Client: A tryptophan sits on a helix beside the strands and loops of this site. The target is Immunity protein 74 from Actinoplanes, possibly just one domain of it.

Target: MAVHEIQSQSARTDTGVILRSVDRENMRAEYQGRRILLGVERGVGTDVVYLPKTPAWEDGEPISAEDLAVVKDGVVEILRHWGSATEFYTLSV

Starting 90-residue minibinder: SYSDVDYHDRRYFPIVVIVPDPDGRYIPEPLLEKARRFLEENGLAGKLTVRVRRKQDLWVAKLYPLPGGEPESEEEAESIKERLLEVLEQ

Computed backbone of the complex, before any changes:
Amino acid sequence: MAVHEIQSQSARTDTGVILRSVDRENMRAEYQGRRILLGVERGVGTDVVYLPKTPAWEDGEPISAEDLAVVKDGVVEILRHWGSATEFYTLSV
Amino acid sequence: SYSDVDYHDRRYFPIVVIVPDPDGRYIPEPLLEKARRFLEENGLAGKLTVRVRRKQDLWVAKLYPLPGGEPESEEEAESIKERLLEVLEQ
Repeated sequence: MAVHEIQSQSARTDTGVILRSVDRENMRAEYQGRRILLGVERGVGTDVVYLPKTPAWEDGEPISAEDLAVVKDGVVEILRHWGSATEFYTLSV
Repeated sequence: SYSDVDYHDRRYFPIVVIVPDPDGRYIPEPLLEKARRFLEENGLAGKLTVRVRRKQDLWVAKLYPLPGGEPESEEEAESIKERLLEVLEQ
């Protein structure tokens, strides 16, 4: 999977996933014009990316299982491009 | 930079350990004390410092490198992570 830097703190995959760093604890993923804010713990070798128990786009629409899989794969590839493995952690809410 | 994220500065990346606590059994001071004791017992107290915080039903412990204390490899970092997790879950 190819990853393309957009600018120093954002990148895009061939599948159309965009990931942007927002601040020290948050990233925003975008897919097909919809966005989700993801909490992150940035670590040596591995970042932990938090997922809500019931993921939804910022506009409130639930994220389909198919779209979530695409977004997660894109996050993994972009973080690997930035030098980290990814561990997803599903929050209780 | 106009961005407030520092993804490209890897000098200070911590080792991240997550301890689930859904029943609210832990408080921060015993966890922090266990982590500091772990560092001393493993010769890491001059290399790493620890902070612990609550996130929902988790405790997040982060081991930050002191100057020159960065793990020598990802394998070493993962080993430290796994061993600390075992200690904190006791």

How do they meet?

Consultant: Binder Y7 rests against that tryptophan, target W82. The binder's strands cover target V48, Y50 and Y89, one of its loops runs along target G43 and V44, and its basic side chains pair with target E41 and E87. All structures and outcomes here come from computational prediction, with nothing measured in an assay.

Client: Taking the start as the working design, what do the binder mutations S3H and R10Q do?

Consultant: Computed binding goes down. Binder H3 loses serine's hydrogen bond to target Q9. In the first helix, Q10 still bonds to target S84 but gives up arginine's packing on G83. Either loss could matter.

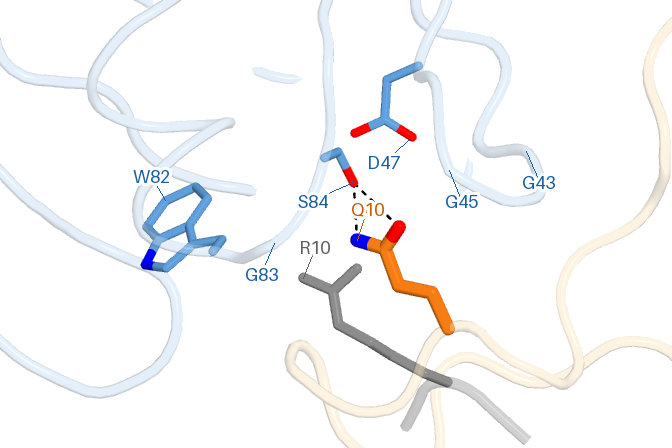
R10Q near target G83 and S84, with the old side chain gray, the new one orange and target residues blue. These views use one predicted model apiece and draw its polar contacts as dashes; the description keeps to bonds found in a majority of the models.

Client: What about S1A with L58T?

Consultant: Computed binding drops sharply, and the binder cannot be placed reliably. Its S1 has no stable contact to lose, whereas L58 lies against target Y50 and Y89. A shorter, polar threonine probably covers those rings poorly.

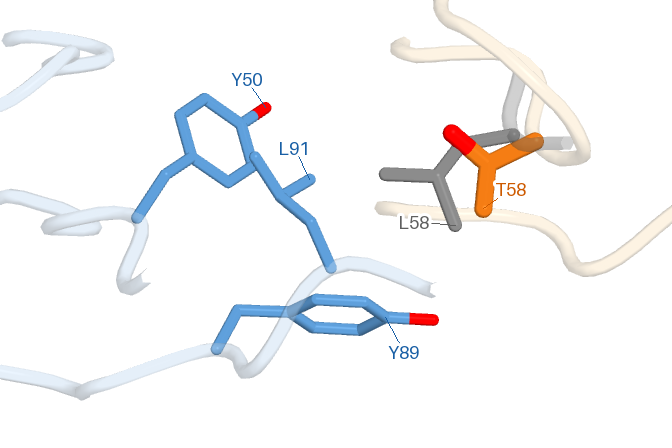
L58T overlaid on the earlier pose, beside target Y50, Y89 and L91.

Client: And I18V, K62R and K81Q?

Consultant: Computed binding again falls steeply, with no trustworthy pose. In the working design, I18 nestles against target V48, Y50 and Y89, while K62 and K81 form salt bridges with target E41 and E87. The mutations trim the hydrophobe, reshape one cation and remove the other, so the cause is ambiguous.

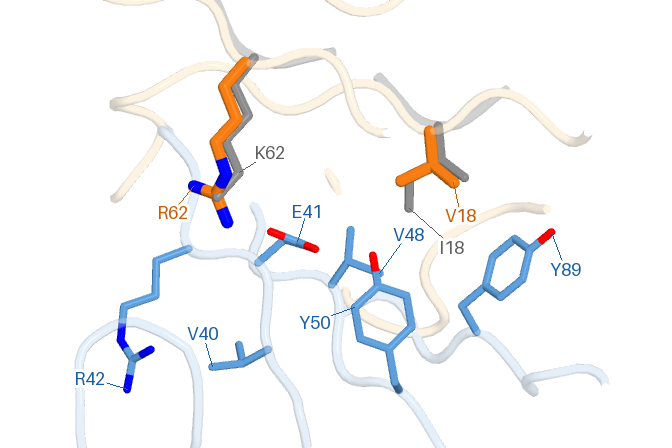
K62R and I18V overlaid on the earlier pose, near target E41, V48, Y50 and Y89.

Client: How do F13L and E74R fare?

Consultant: Computed binding goes up, and this becomes the working design. Binder L13 keeps phenylalanine's contacts with target G43 and V44 and also reaches R42. In the third helix, R74 lies on target G45 as glutamate does, and nearby E78 gains a hydrogen bond to target T46. Leucine may fit the target loop more easily, but the mutations share the credit.

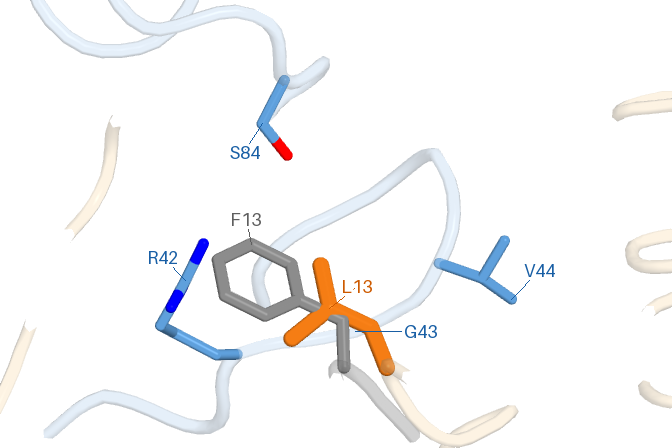
F13L beside target R42, G43 and V44.

Client: What follows from Y2A and Q56E?

Consultant: Computed binding goes down. Binder Y2 only grazes target Q7, and alanine makes no lasting contact. In the loop at 56, glutamine packs against target L91, while glutamate merely brushes L91 and V93. That looser fit may contribute.

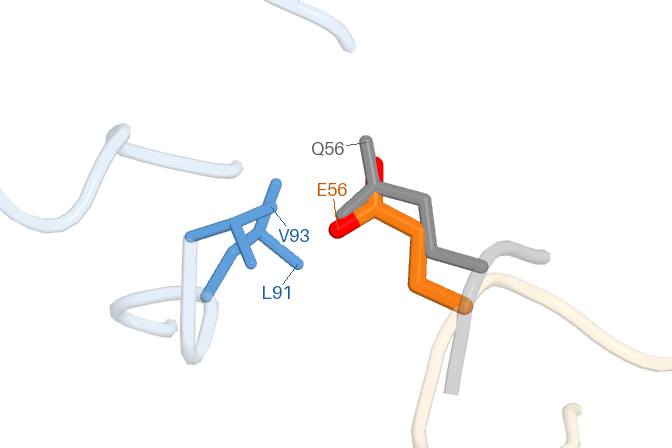
Q56E near target L91 and V93.

Client: Suppose we take D6A, I18F and D57N.

Consultant: There is a large fall in computed binding, and the pose is uncertain. In the working design, D6 has a backbone hydrogen bond to target R42, and D57 bonds to target S92. Phenylalanine may crowd the V48, Y50 and Y89 patch that I18 occupies, though its effect is not isolated.

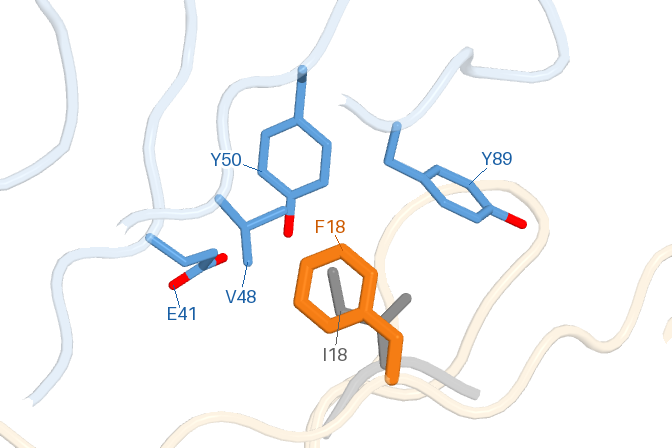
I18F with target V48, Y50 and Y89.

Client: What about Y7F together with Q56E?

Consultant: Computed binding goes down a long way. Binder F7 retains tyrosine's packing on target S21, R42 and W82, adding M27 and a backbone bond to R42, while E56 again only skims target L91 and V93. These contacts do not explain so large a drop.

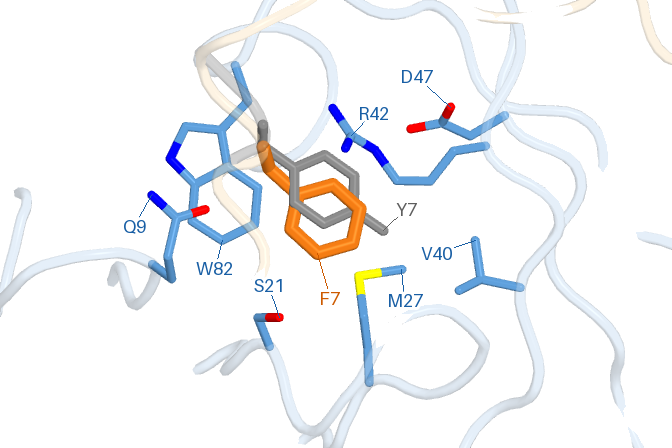
Y7F among target Q9, S21, M27, R42 and W82.

Client: And V5L, I18T and K62R?

Consultant: Computed binding plunges, leaving no dependable pose. The working design has V5 against target R24 and K62 paired with target E41. Threonine at 18 would bring a hydroxyl to a largely hydrophobic patch. Smaller, larger and polar replacements for I18 all accompany steep losses, suggesting a close fit, though other mutations are always present.

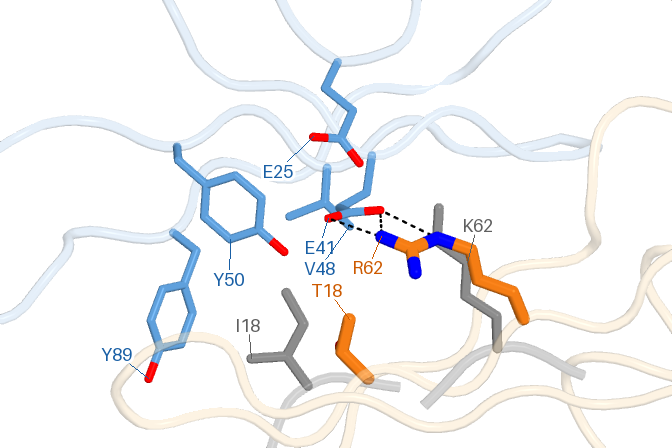
I18T and K62R with target E41, V48, Y50 and Y89.

Client: How does D4L with I15M turn out?

Consultant: Computed binding goes down heavily. Binder L4 loses aspartate's faint touch on target R24, and M15 only grazes target V44, where isoleucine packs. The binder shifts, and its K81 loses the salt bridge to target E87. Branched isoleucine may hold the first strand in place better than flexible methionine.

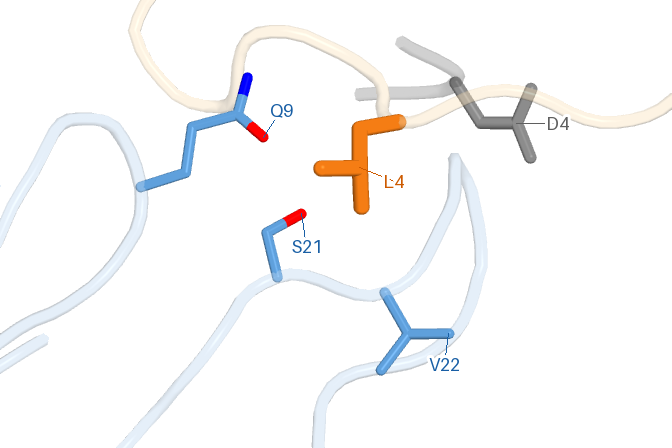
D4L near target Q9, S21 and V22, with the old binder overlaid on the new pose.

Client: What do V16K, E78K and K81H give?

Consultant: A steep decline in computed binding, with no credible placement. In the working design, V16 packs against target E41, E78 bonds to target T46, and K81 pairs with target E87. Lysine at 16 may be too long despite its complementary charge, 78 reverses charge, and mostly neutral histidine is a poor salt-bridge partner.

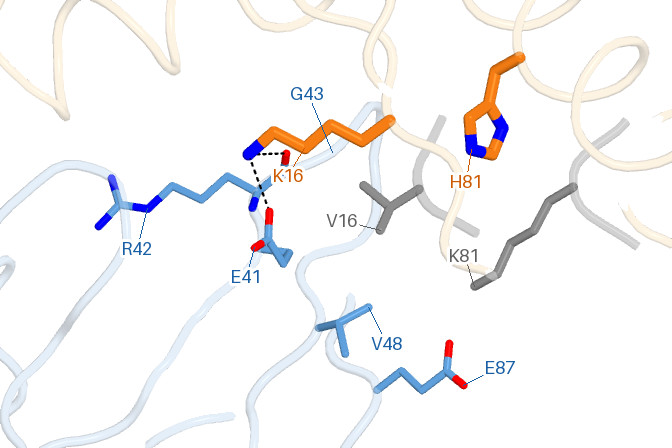
V16K and K81H with target E41, V48 and E87.

Client: What happens with D6Q and P30S?

Consultant: Computed binding rises, making this the working design. Binder position 6 trades its backbone bond to target R42 for a hydrogen bond to the backbone of H81 and packing on G83. Elsewhere, binder V16 reaches target V48, and Q56 takes over from D57 in bonding to target S92. Glutamine's longer reach may help, but position 30, which has no stable contact with either residue, could act through the fold.

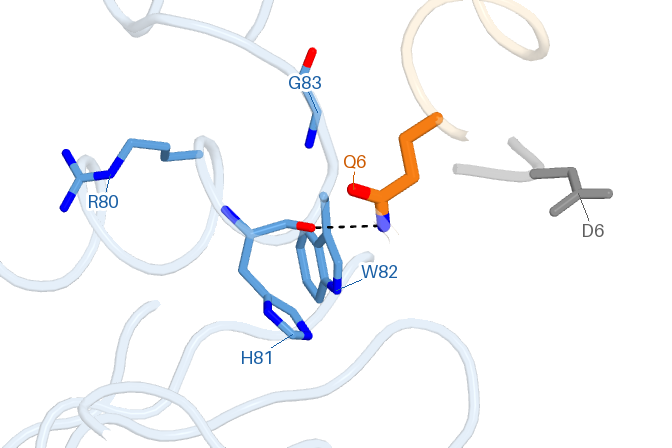
D6Q near target H81, W82 and G83, with the old binder overlaid on the new pose.

Client: And R11D, R53E and L58G?

Consultant: Down goes computed binding, by a wide margin, and the pose is unresolved. Binder R11 only brushes target V44, but R53 forms a salt bridge with target E41, and L58 covers target Y50 and Y89. Setting acid against acid and stripping the leucine's side chain are both plausible causes.

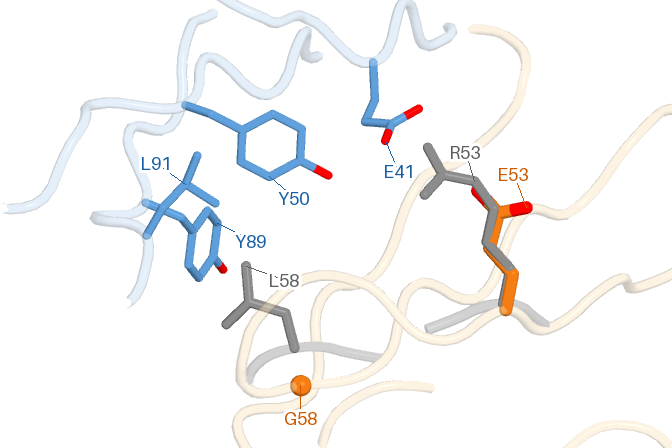
R53E and L58G overlaid on the earlier pose, near target E41, Y50 and Y89.

Client: What if Q6D, L13F and R74E restore those starting residues?

Consultant: Computed binding goes down sharply. Binder D6 loses glutamine's hold on target H81 and G83. E74 still lies on target G45 but lacks the hydrogen bonds that arginine now makes to the G45 and G83 backbone. F13 stays on the target loop. Only P30S remains of the earlier mutations, so it does not sustain the gains alone.

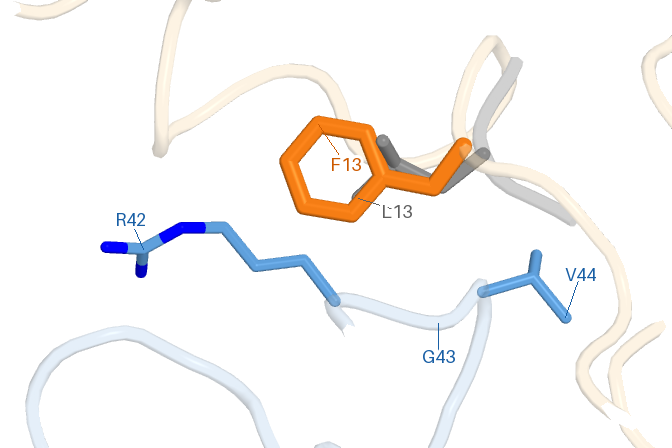
L13F beside target R42, G43 and V44.

Client: How about R53E with Q56G?

Consultant: Computed binding decreases. Binder E53 sits close to target E41, replacing a salt bridge with likely repulsion, and binder V60 and K62 stop packing on E41. G56 loses glutamine's contacts with target L91, S92 and V93, although binder D57 regains its bond to S92.

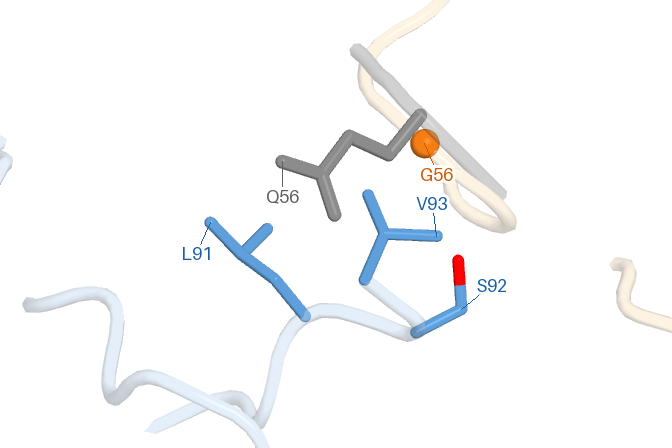
Q56G near target L91, S92 and V93.

Client: And L13F paired with D57Q?

Consultant: Computed binding falls a long way, with no reliable pose. In the working design, L13 packs on target G43 and V44, while D57 hardly meets target S92. Returning to phenylalanine again accompanies a loss, hinting that leucine suits this spot better.

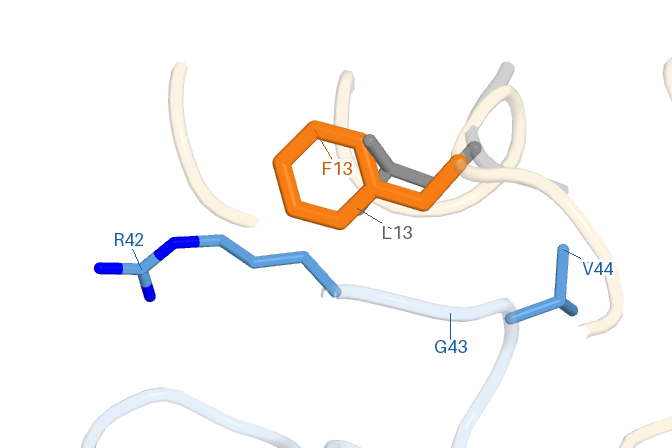
L13F with target R42, G43 and V44.

Client: What do L13S and K55Y do?

Consultant: They take computed binding down substantially. Binder S13 still touches target G43 and V44, but offers less hydrophobic surface. On the second strand, Y55 keeps lysine's contact with target Y50 and loses L91. Binder V16 also leaves target V48. Thinner packing may be responsible.

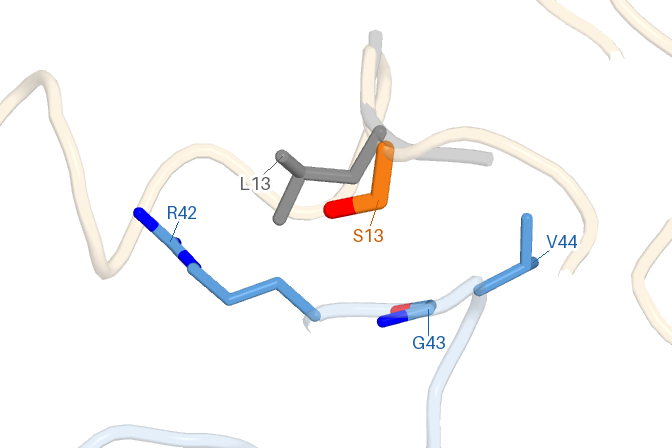
L13S beside target R42, G43 and V44.

Client: What about Q56E, D57P and R74L?

Consultant: Computed binding goes up, and these mutations are carried forward. Binder P57 packs on target L91 and S92, where aspartate hardly makes contact. E56 gives up glutamine's wider contacts but bonds backbone to backbone with S92. L74 loses arginine's hydrogen bonds and only brushes target V44 and G45. Q56E accompanies losses in earlier designs, so context seems important: proline may shape the loop and take over the packing on L91, though no design tests it alone.

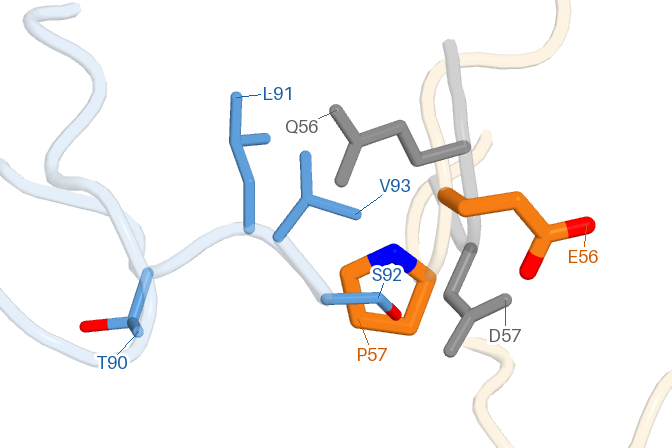
Q56E and D57P along target T90, L91, S92 and V93.

Client: Which design is best overall?

Consultant: That one, carrying D6Q, F13L, P30S, Q56E, D57P and E74L relative to the start. Its computed binding is far higher, and its interface is predicted with confidence.

Final design: SYSDVQYHDRRYLPIVVIVPDPDGRYIPESLLEKARRFLEENGLAGKLTVRVRRKEPLWVAKLYPLPGGEPESLEEAESIKERLLEVLEQ

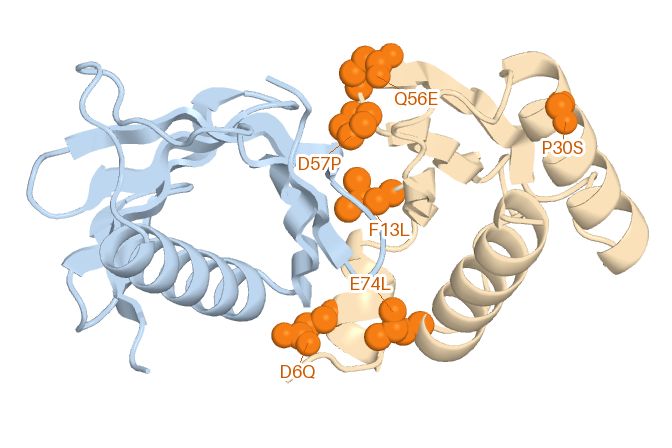
The final complex, with the target pale blue, the binder pale orange and side chains that differ from the start as orange spheres.

Client: So what does this target want from a binder?

Consultant: The predictions favor aliphatic side chains on the target's V48, Y50 and Y89 patch, supplied by binder V16, I18 and L58. They favor positive charge facing its acids: binder R53 and K62 at target E41, K81 at target E87, and R10 at target D47. Along the target's G43 and V44 loop, they favor leucine at binder 13, with P14 bonding through its backbone and Y7 packing on V44. At target L91 and S92, they favor packing from binder K55 and P57 with a backbone bond from E56.

The changes to avoid appear to be resizing I18, making L58 small or polar, putting phenylalanine or serine at 13, placing an acid opposite target E41, and removing the charge at 81. Since every design combines mutations, each of these preferences remains an inference.